Scientist: A phenylalanine in a loop is the lone aromatic residue at this site on UPF0235 protein UW35_C0005G0026, from Bacteria candidate phyla.

The target is: MTRYTVTVKPKKSQSQVELIDRDHLIVSVKEPPVDGRANSGVIIALAKHFSISPNKINIVSGFTSRVKIVEIND

The starting antibody Fv is: VH: QITLKESGPTLVKPTQTLTLTCTFSGFSKDITDVLDSWIRQPPGKALEWLASIDQFDNKNYNPSLKSRLTVTKDTSKNQVVLTMTNMDPVDTATYYCARMLGPELVYWGQGTLVTVSS VL: DIQMTQSPSSLSTSVGDRVTITCRASQDVRKELAWYQQKPGKAPKLLIYDATSLQSGVASRFSGSGSGTDFTFTISSLQPEDVATYFCQQYHEFPYTFGQGTKLEIK

The two are predicted to dock like this:
Amino acid sequence: MTRYTVTVKPKKSQSQVELIDRDHLIVSVKEPPVDGRANSGVIIALAKHFSISPNKINIVSGFTSRVKIVEIND
Amino acid sequence: QITLKESGPTLVKPTQTLTLTCTFSGFSKDITDVLDSWIRQPPGKALEWLASIDQFDNKNYNPSLKSRLTVTKDTSKNQVVLTMTNMDPVDTATYYCARMLGPELVYWGQGTLVTVSS
Amino acid sequence: DIQMTQSPSSLSTSVGDRVTITCRASQDVRKELAWYQQKPGKAPKLLIYDATSLQSGVASRFSGSGSGTDFTFTISSLQPEDVATYFCQQYHEFPYTFGQGTKLEIK
């Protein structure tokens, strides 16, 4: 189980994940749906990046914030 | 007509397992970033968060109760279920379910009183 | 875990008075703090989110301020319908935690 600090940035095209430090990721996501937040986009992008299931990616801090702590459990 | 409704037994004997179901109605099928939670409130006391489950089945539990709690969901029925084992009279409380879609979009059920008594 | 310490635990004051309730988090919660009103037999009602933002449909006499660890909830002019218990809640990190509540009464 590894913790990352995730900084979320908006992006117009496809989502990106960029490791900028041992434990800090920048996750760029498309604009969220009208009623949603970027959390689904963040989890999906990280799942693809790490090649793991979305249920292994737990936002433990900052659920409503652009700066999040994410636990990867795999 | 957004509603959340808790259902389950209102009286439970000590040592029994409590199962509560929250049924969600009226939400758009397009919602994302869902966090569903169970919270309880003993009579006259503070609210206590028990468990949460997100749309990807990530689960988080109150550490002091983690060994007794299980939260699951059934998206086909629009339901979230809490199971709490080994009930004790100190667990007597009103149990609420809640859904958070954002900091300003928080929906609570009406609550159900569960009494734990011999 | 982040402990939420709320003060005072009860308050009795007069209609028209200014009411101030404080909440302290044991760790930085940024602005991820809500204030709730709860009347007997009812679920909590969200008044303030993100520490300072007034929920839609909530009277403008209610306000919140602060960030980090120290938060204040204010009723600028107490009305009879404001008799209730008020709670803060942090939603910064799991486990989510609540203040013990402030019971507000009119004398």
């Amino acid at each position: 189980m590894t913790r990352y600090t995730v900084t979320v940035k908006p992006k117009k095209s496809q989502s990106q994940v960029e490791l900028i430090d041992r434990d800090h990721l920048i996750v760029s996501v498309k604009e969220p749906p009208v009623d949603g937040r970027a959390n689904s986009g963040v989890i999906i992008a990280l799942a693809k990046h790490f090649s793991i299931s979305p249920n292994k990616i737990n936002i433990v801090s900052g659920f409503t914030s652009r700066v999040k702590i994410v636990e990867i459990n795999d | 007509q957004i509603t959340l409704k808790e259902s389950g037994p209102t009286l439970v004997k000590p040592t029994q397992t409590l199962t509560l179901t929250c049924t969600f109605s009226g939400f758009s099928k397009d919602i994302t970033d869902v966090l569903d939670s169970w919270i309880r409130q003993p009579p006259g006391k503070a609210l206590e968060w028990l468990a949460s489950i997100d749309q990807f089945d990530n689960k988080n539990y109150n550490p002091s109760l983690k060994s007794r709690l299980t939260v699951t969901k059934d998206t086909s029925k629009n339901q979230v279920v809490l199971t709490m084992t080994n009930m004790d009279p100190v667990d007597t409380a009103t149990y609420y379910c809640a859904r958070m879609l954002g900091p300003e979009l928080v929906y609570w059920g009406q609550g159900t009183l569960v009494t734990v008594s011999s | 875990d982040i402990q939420m310490t709320q003060s005072p635990s009860s308050l009795s004051t007069s209609v028209g008075d200014r009411v101030t309730i404080t909440c302290r988090a044991s760790q930085d919660v940024r602005k991820e703090l809500a204030w709730y009103q709860q009347k007997p037999g009812k679920a909590p009602k969200l008044l303030i989110y993100d520490a300072t933002s007034l929920q839609s449909g909530v009277a403008s006499r209610f306000s919140g301020s602060g960030s980090g660890t120290d938060f204040t909830f204010t009723i600028s002019s107490l009305q009879p319908e404001d008799v209730a218990t008020y709670f803060c809640q942090q939603y910064h990190e799991f486990p989510y935690t609540f203040g013990q509540g402030t019971k507000l009464e009119i004398k």

How should I read the mutants?

Colleague: Every structure and every effect on binding comes from a model's prediction of the interface, not from measurement. Each mutant is compared with the template, the best design so far. Numbering runs sequentially along each chain; antibody residues carry VH or VL, and the rest are the target's.

Scientist: Take VH M100I + VL H92Y. VH Met100 rests against Phe63 and Thr64, while VL His92 hydrogen-bonds to Ser61 and Gly62.

Colleague: The pair is predicted to destabilize the complex. The model cannot place this mutant reliably, so no contacts explain why.

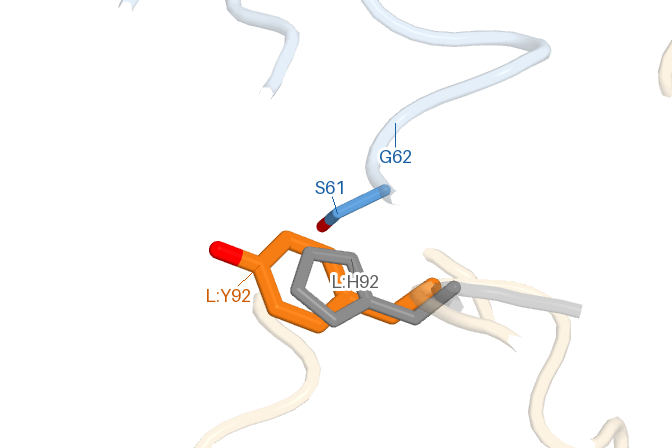
VL H92Y near Ser61 and Gly62, with the old side chain gray, the new one orange and target residues blue. Dashes in these pictures mark polar contacts in a single prediction; the description keeps to bonds found in a majority of the models.

Scientist: What about VL Y91T + F94A? The tyrosine touches Thr64, and the phenylalanine lies against Val60, pairing with its backbone.

Colleague: Binding is less likely, by the model, and the pose is uncertain. Removing both rings plausibly costs packing surface.

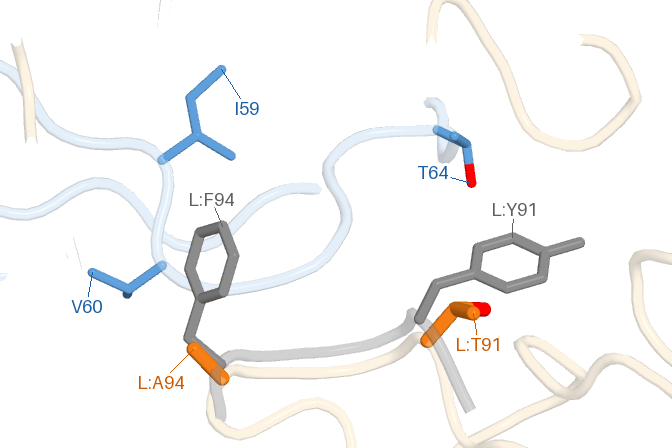
VL Y91T + F94A beside Ile59, Val60 and Thr64.

Scientist: And VH N58L + VL H92Y? Besides the same histidine, this replaces an asparagine that bonds to the Ile57 backbone and touches target Asn55 and Asn58.

Colleague: The model predicts a less stable complex, with no dependable pose. Leucine's side chain cannot hydrogen-bond, though the recurring VL mutation could equally be responsible.

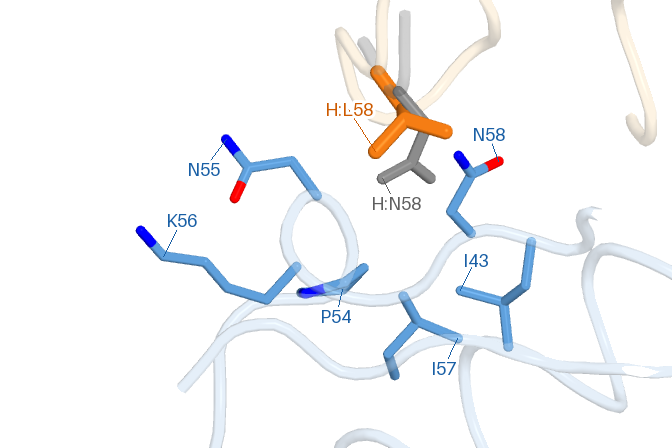
VH N58L with target Ile43 and the stretch from Pro54 to Asn58.

Scientist: In VH Q55E + G102K, the original glutamine hydrogen-bonds to Ser40 and the glycine grazes Arg37. What happens?

Colleague: This is predicted to stabilize the complex greatly, and it becomes the template. VH Lys102 forms a salt bridge with Asp35, while VH Glu55 only brushes Ser40. The new charge pair may help, but neither mutation is tested alone.

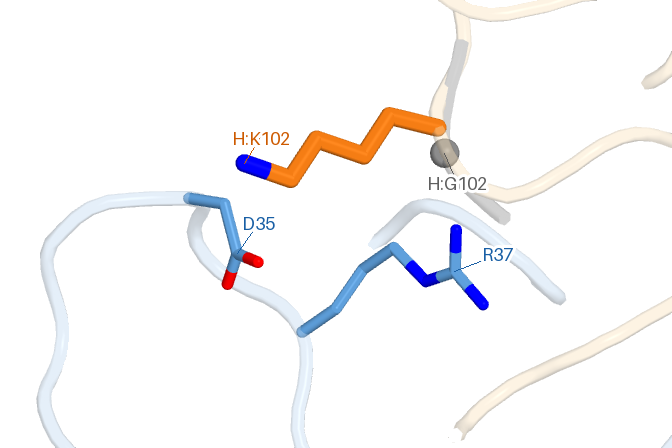
VH G102K beside Asp35 and Arg37.

Scientist: How does VH L35F + VL Y91Q fare? The leucine sits against Phe63, the tyrosine against Thr64.

Colleague: It is far less likely to bind, by the model. VH Phe35 still meets Phe63, VL Gln91 hardly reaches it, and VH Met100 loses Thr64. Redistributing bulk may spoil the fit around this target loop.

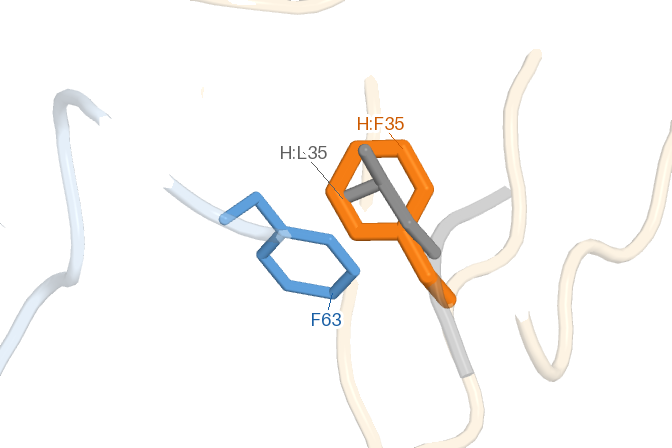
VH L35F next to Phe63.

Scientist: Consider VH F56V + VL Y91N. That tyrosine contacts Thr64, and the phenylalanine nestles among Ser40, Ile43, Ile44 and Pro54.

Colleague: Strong destabilization is predicted, and no reliable arrangement emerges. Valine probably covers that largely hydrophobic patch poorly, although a second ring disappears at the same time.

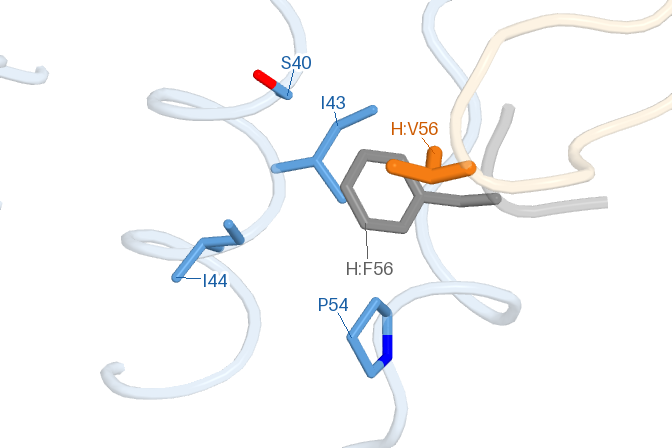
VH F56V with Ser40, Ile43, Ile44 and Pro54.

Scientist: What of VH D33H + N58T? The aspartate touches Arg37 and bonds to the backbone of Asn39 and Ser40; the asparagine now bonds to that of Pro54 and Ile57.

Colleague: By the model, binding becomes much less likely, with the pose unresolved. Aspartate suits the free backbone NH groups at the start of a helix, as here, and histidine may be a poor substitute. The shorter threonine may also contribute.

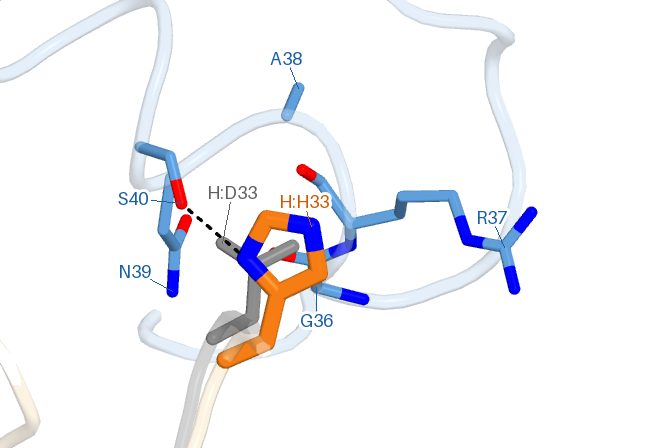
VH D33H along Gly36 to Ser40.

Scientist: Then VH D33N + L35T, changing that helix-bound aspartate and the leucine against Phe63?

Colleague: Together they are predicted to destabilize the complex. VH Asn33 bonds to Gly36, Arg37 and Ser40, but VH Thr35 has no lasting contact. Some packing on Thr64 and Val60 goes, and VH Lys102 approaches the similarly charged Arg37. The hydrogen bonds apparently do not compensate.

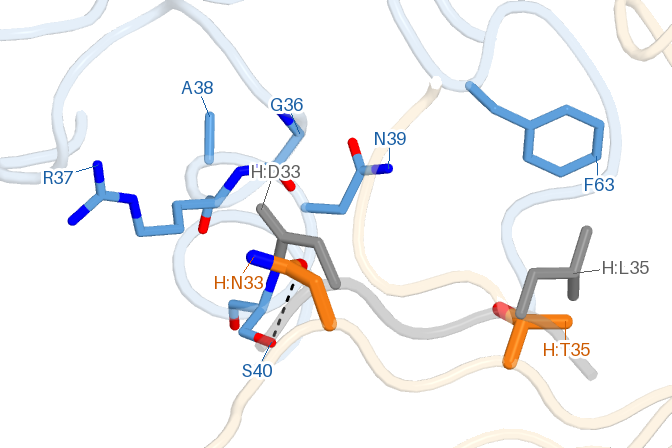
VH D33N + L35T with Gly36 to Ser40 and Phe63.

Scientist: VH L105D + VL Y96F replaces a leucine with no consistent target contact and a tyrosine that skims Phe63. What is predicted?

Colleague: A more stable complex, so both mutations join the template. VL Phe96 packs against Phe63, and VL Glu32 gains contacts with Gly62 and the Phe63 backbone, though VH Leu35 loses Phe63 and VH Met100 loses Thr64. VH Asp105 finds no steady partner. Dropping the hydroxyl may let the rings settle together, but that effect is not isolated.

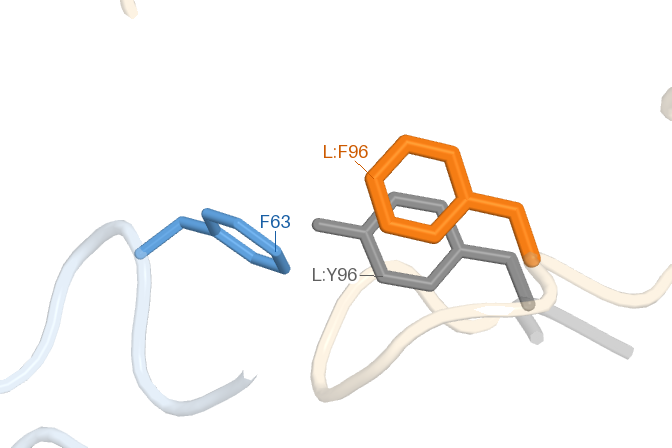
VL Y96F beside Phe63.

Scientist: How about VH D33L + VL F94Y? The aspartate bonds to Asn39 and Ser40, while the phenylalanine pairs with the Val60 backbone and now touches both Val60 and Phe63.

Colleague: The model makes this mutant far less likely to bind. VH Leu33 merely grazes Gly36 and Asn39, and VL Tyr94 keeps only the packing against Val60. Losing hydrogen bonds at both helix and strand is a likely cause.

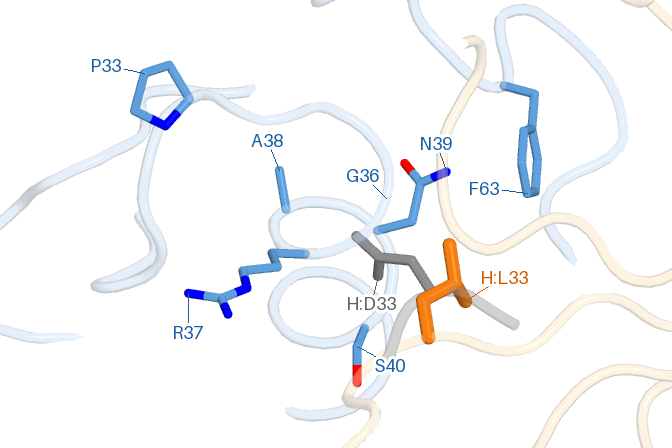
VH D33L near Pro33, Gly36 to Ser40, and Phe63.

Scientist: And VL R30H + H92L? The arginine hydrogen-bonds to Ser65, the histidine to Ser61 and Gly62.

Colleague: That is predicted to destabilize the complex severely. Without a trustworthy pose, I can only suggest that these serines favor the reach and polarity of the original side chains.

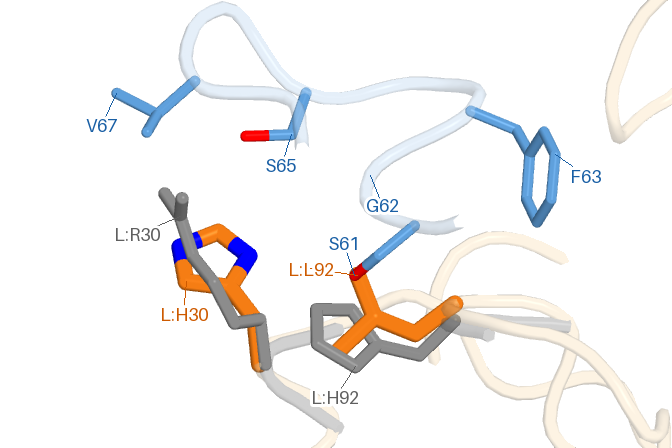
VL R30H + H92L laid onto the template's pose, with Ser61, Gly62, Phe63, Ser65 and Val67.

Scientist: In VH F56V + K102H, the phenylalanine covers the patch around Ile43, and the lysine by now only brushes Asp35 and Arg37. What follows?

Colleague: Predicted stability falls sharply. VH Val56 retains Ile43 and Pro54 but loses Ser40 and Ile44, and VH Asp33 and VH Asn58 also lose some hydrogen bonding. VH His102 touches and bonds to Arg37. Both mutants with this valine fare badly, suggesting that the patch needs a larger side chain.

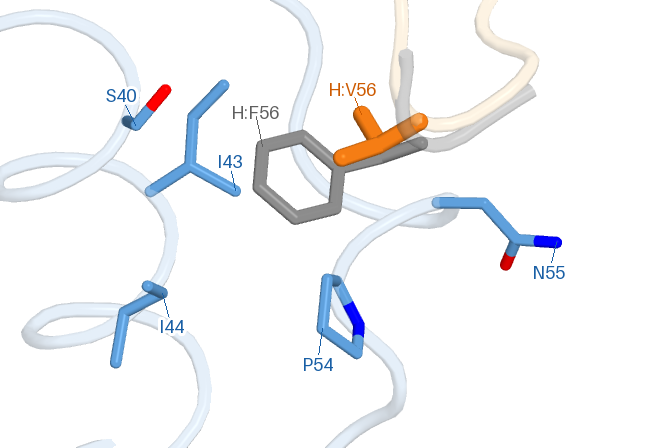
VH F56V among Ser40, Ile43, Ile44, Pro54 and Asn55.

Scientist: What about VH K102H + VL F94H, replacing the same lysine and the ring against Val60 and Phe63?

Colleague: Binding is much less likely, by the model. VH His102 again bonds to Arg37. VL His94 keeps the backbone bond and Phe63 but stops packing against Val60, and VL His92 lets go of Ser61. A polar ring may suit this strand poorly, though the VH histidine could share the blame.

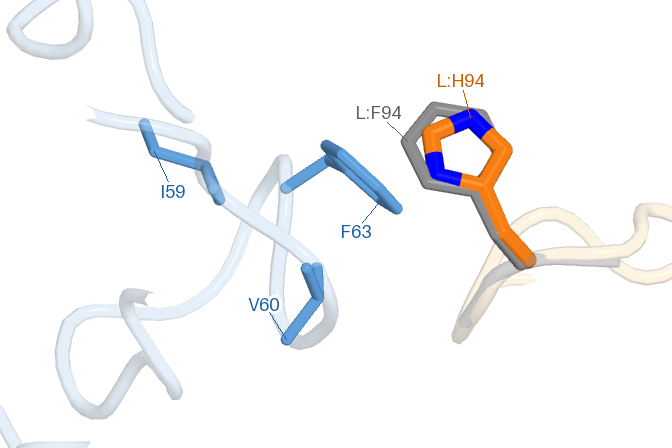
VL F94H with Ile59, Val60 and Phe63.

Scientist: Take VH K102G + D105E. The lysine lies at the fringe of Asp35 and Arg37, and the aspartate has no regular partner.

Colleague: This pair is predicted to stabilize the complex and is carried forward as the template. VH Glu105 forms a salt bridge with Arg37, the restored VH Gly102 grazes that arginine, and VH Asp33 gains a bond to the Ala38 backbone. Glutamate's extra methylene probably supplies the reach, and removing a nearby positive charge may help.

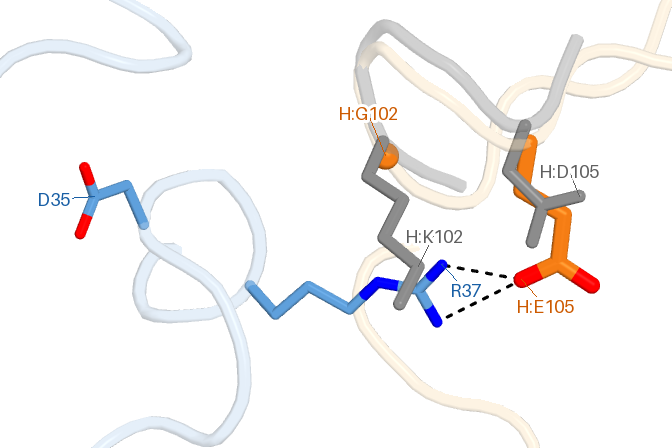
VH K102G + D105E beside Asp35 and Arg37.

Scientist: How does VH D33E + P103G do? The aspartate bonds to the backbone from Ala38 to Ser40, and the proline leans on Thr64.

Colleague: It is less likely to bind, by the model. VH Glu33 bonds only to Ser40, VH Gly103 scarcely meets Thr64, and the VH Glu105 salt bridge disappears. Here extra length may misplace the carboxylate, while glycine may loosen the antibody loop.

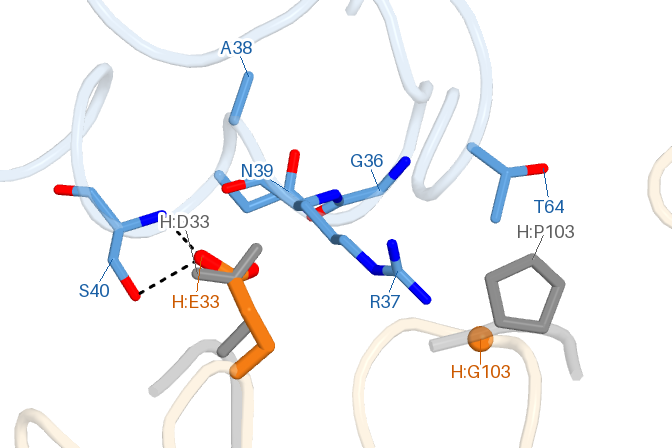
VH D33E + P103G with Gly36 to Ser40 and Thr64.

Scientist: And VL H92F + E93F? The histidine bonds to Ser61 and Gly62, and the glutamate rests against Ser61.

Colleague: Destabilization is predicted. The new rings pack along Val60 to Gly62 and the backbone bonds survive, but the side-chain bond to Ser61 goes, as does the bond from VL Glu32 to Ser65. Added nonpolar surface seems a poor exchange for those polar contacts.

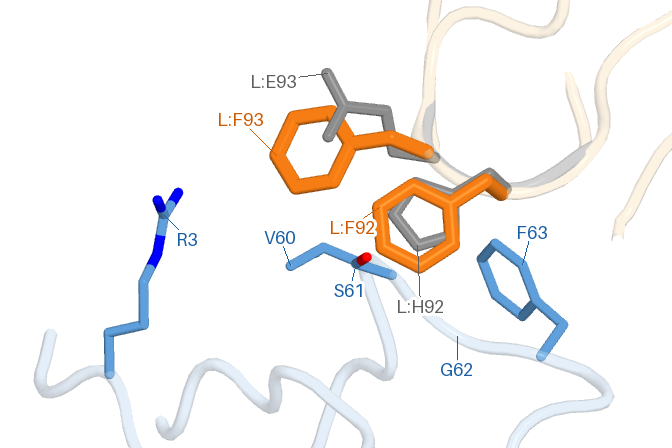
VL H92F + E93F near Arg3 and Val60 to Phe63.

Scientist: What does VH E105D + VL F94M do? The glutamate pairs with Arg37, and the phenylalanine spans Val60 and Phe63.

Colleague: It is predicted to destabilize the complex greatly. VH Asp105 has no steady contact, and VL Met94 keeps the backbone bond and Phe63 without packing against Val60. VL Glu32 again loses a bond to Ser65. The shorter acid and the missing ring may both matter.

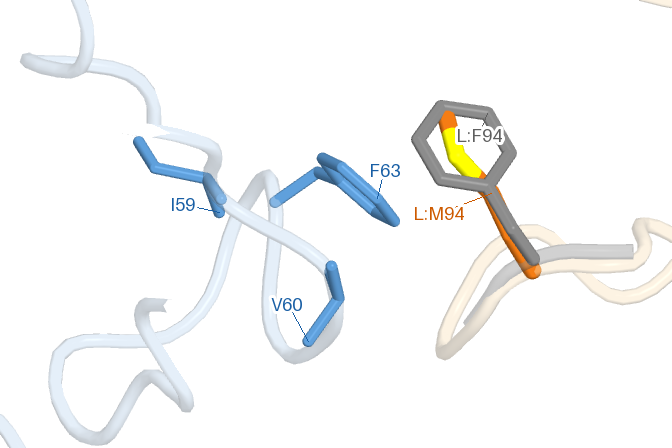
VL F94M beside Ile59, Val60 and Phe63.

Scientist: Which design comes out best overall?

Colleague: The template carrying VH Q55E + VH L105E + VL Y96F relative to the start, with VH Gly102 restored. By the model, it is far more likely to bind than the starting Fv, and its interface is confidently predicted.

Its sequence is: VH: QITLKESGPTLVKPTQTLTLTCTFSGFSKDITDVLDSWIRQPPGKALEWLASIDEFDNKNYNPSLKSRLTVTKDTSKNQVVLTMTNMDPVDTATYYCARMLGPEEVYWGQGTLVTVSS VL: DIQMTQSPSSLSTSVGDRVTITCRASQDVRKELAWYQQKPGKAPKLLIYDATSLQSGVASRFSGSGSGTDFTFTISSLQPEDVATYFCQQYHEFPFTFGQGTKLEIK

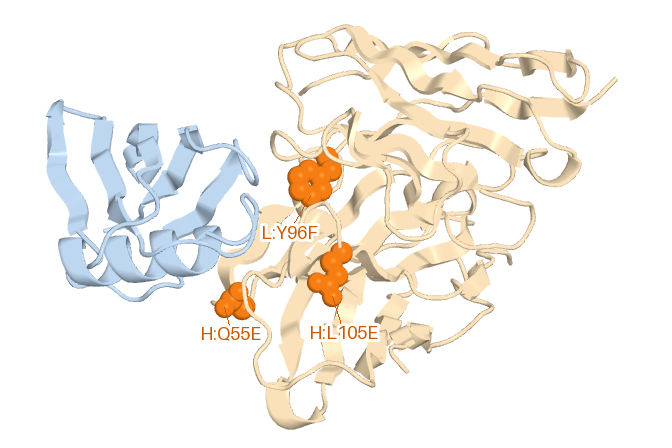
The whole final complex, with the target pale blue, the binder pale orange and side chains that differ from the start as orange spheres.

Scientist: So what does this target want from a binder?

Colleague: Since the mutations come in pairs, individual preferences remain inferences. Around the helix, the predictions favor a short acid, VH Asp33, against the backbone, and longer acids, VH Glu104 and VH Glu105, reaching Arg37. VH Glu55 bonds to Ser40, the large ring of VH Phe56 covers Ile43, Ile44 and Pro54, and the amide of VH Asn58 holds the neighboring backbone.

Along the strand and following loop, they favor nonpolar rings, VL Phe94 against Val60 and Phe63 and VL Phe96 against Phe63. Polar VL Arg30, VL Glu32 and VL His92 supply hydrogen bonds from Ser61 to Val67.

They disfavor replacing VH Asp33, even with a close relative, shrinking VH Phe56 or VL Tyr91, shortening VH Glu105, substituting VL Phe94, and trading VL His92 for a more hydrophobic side chain.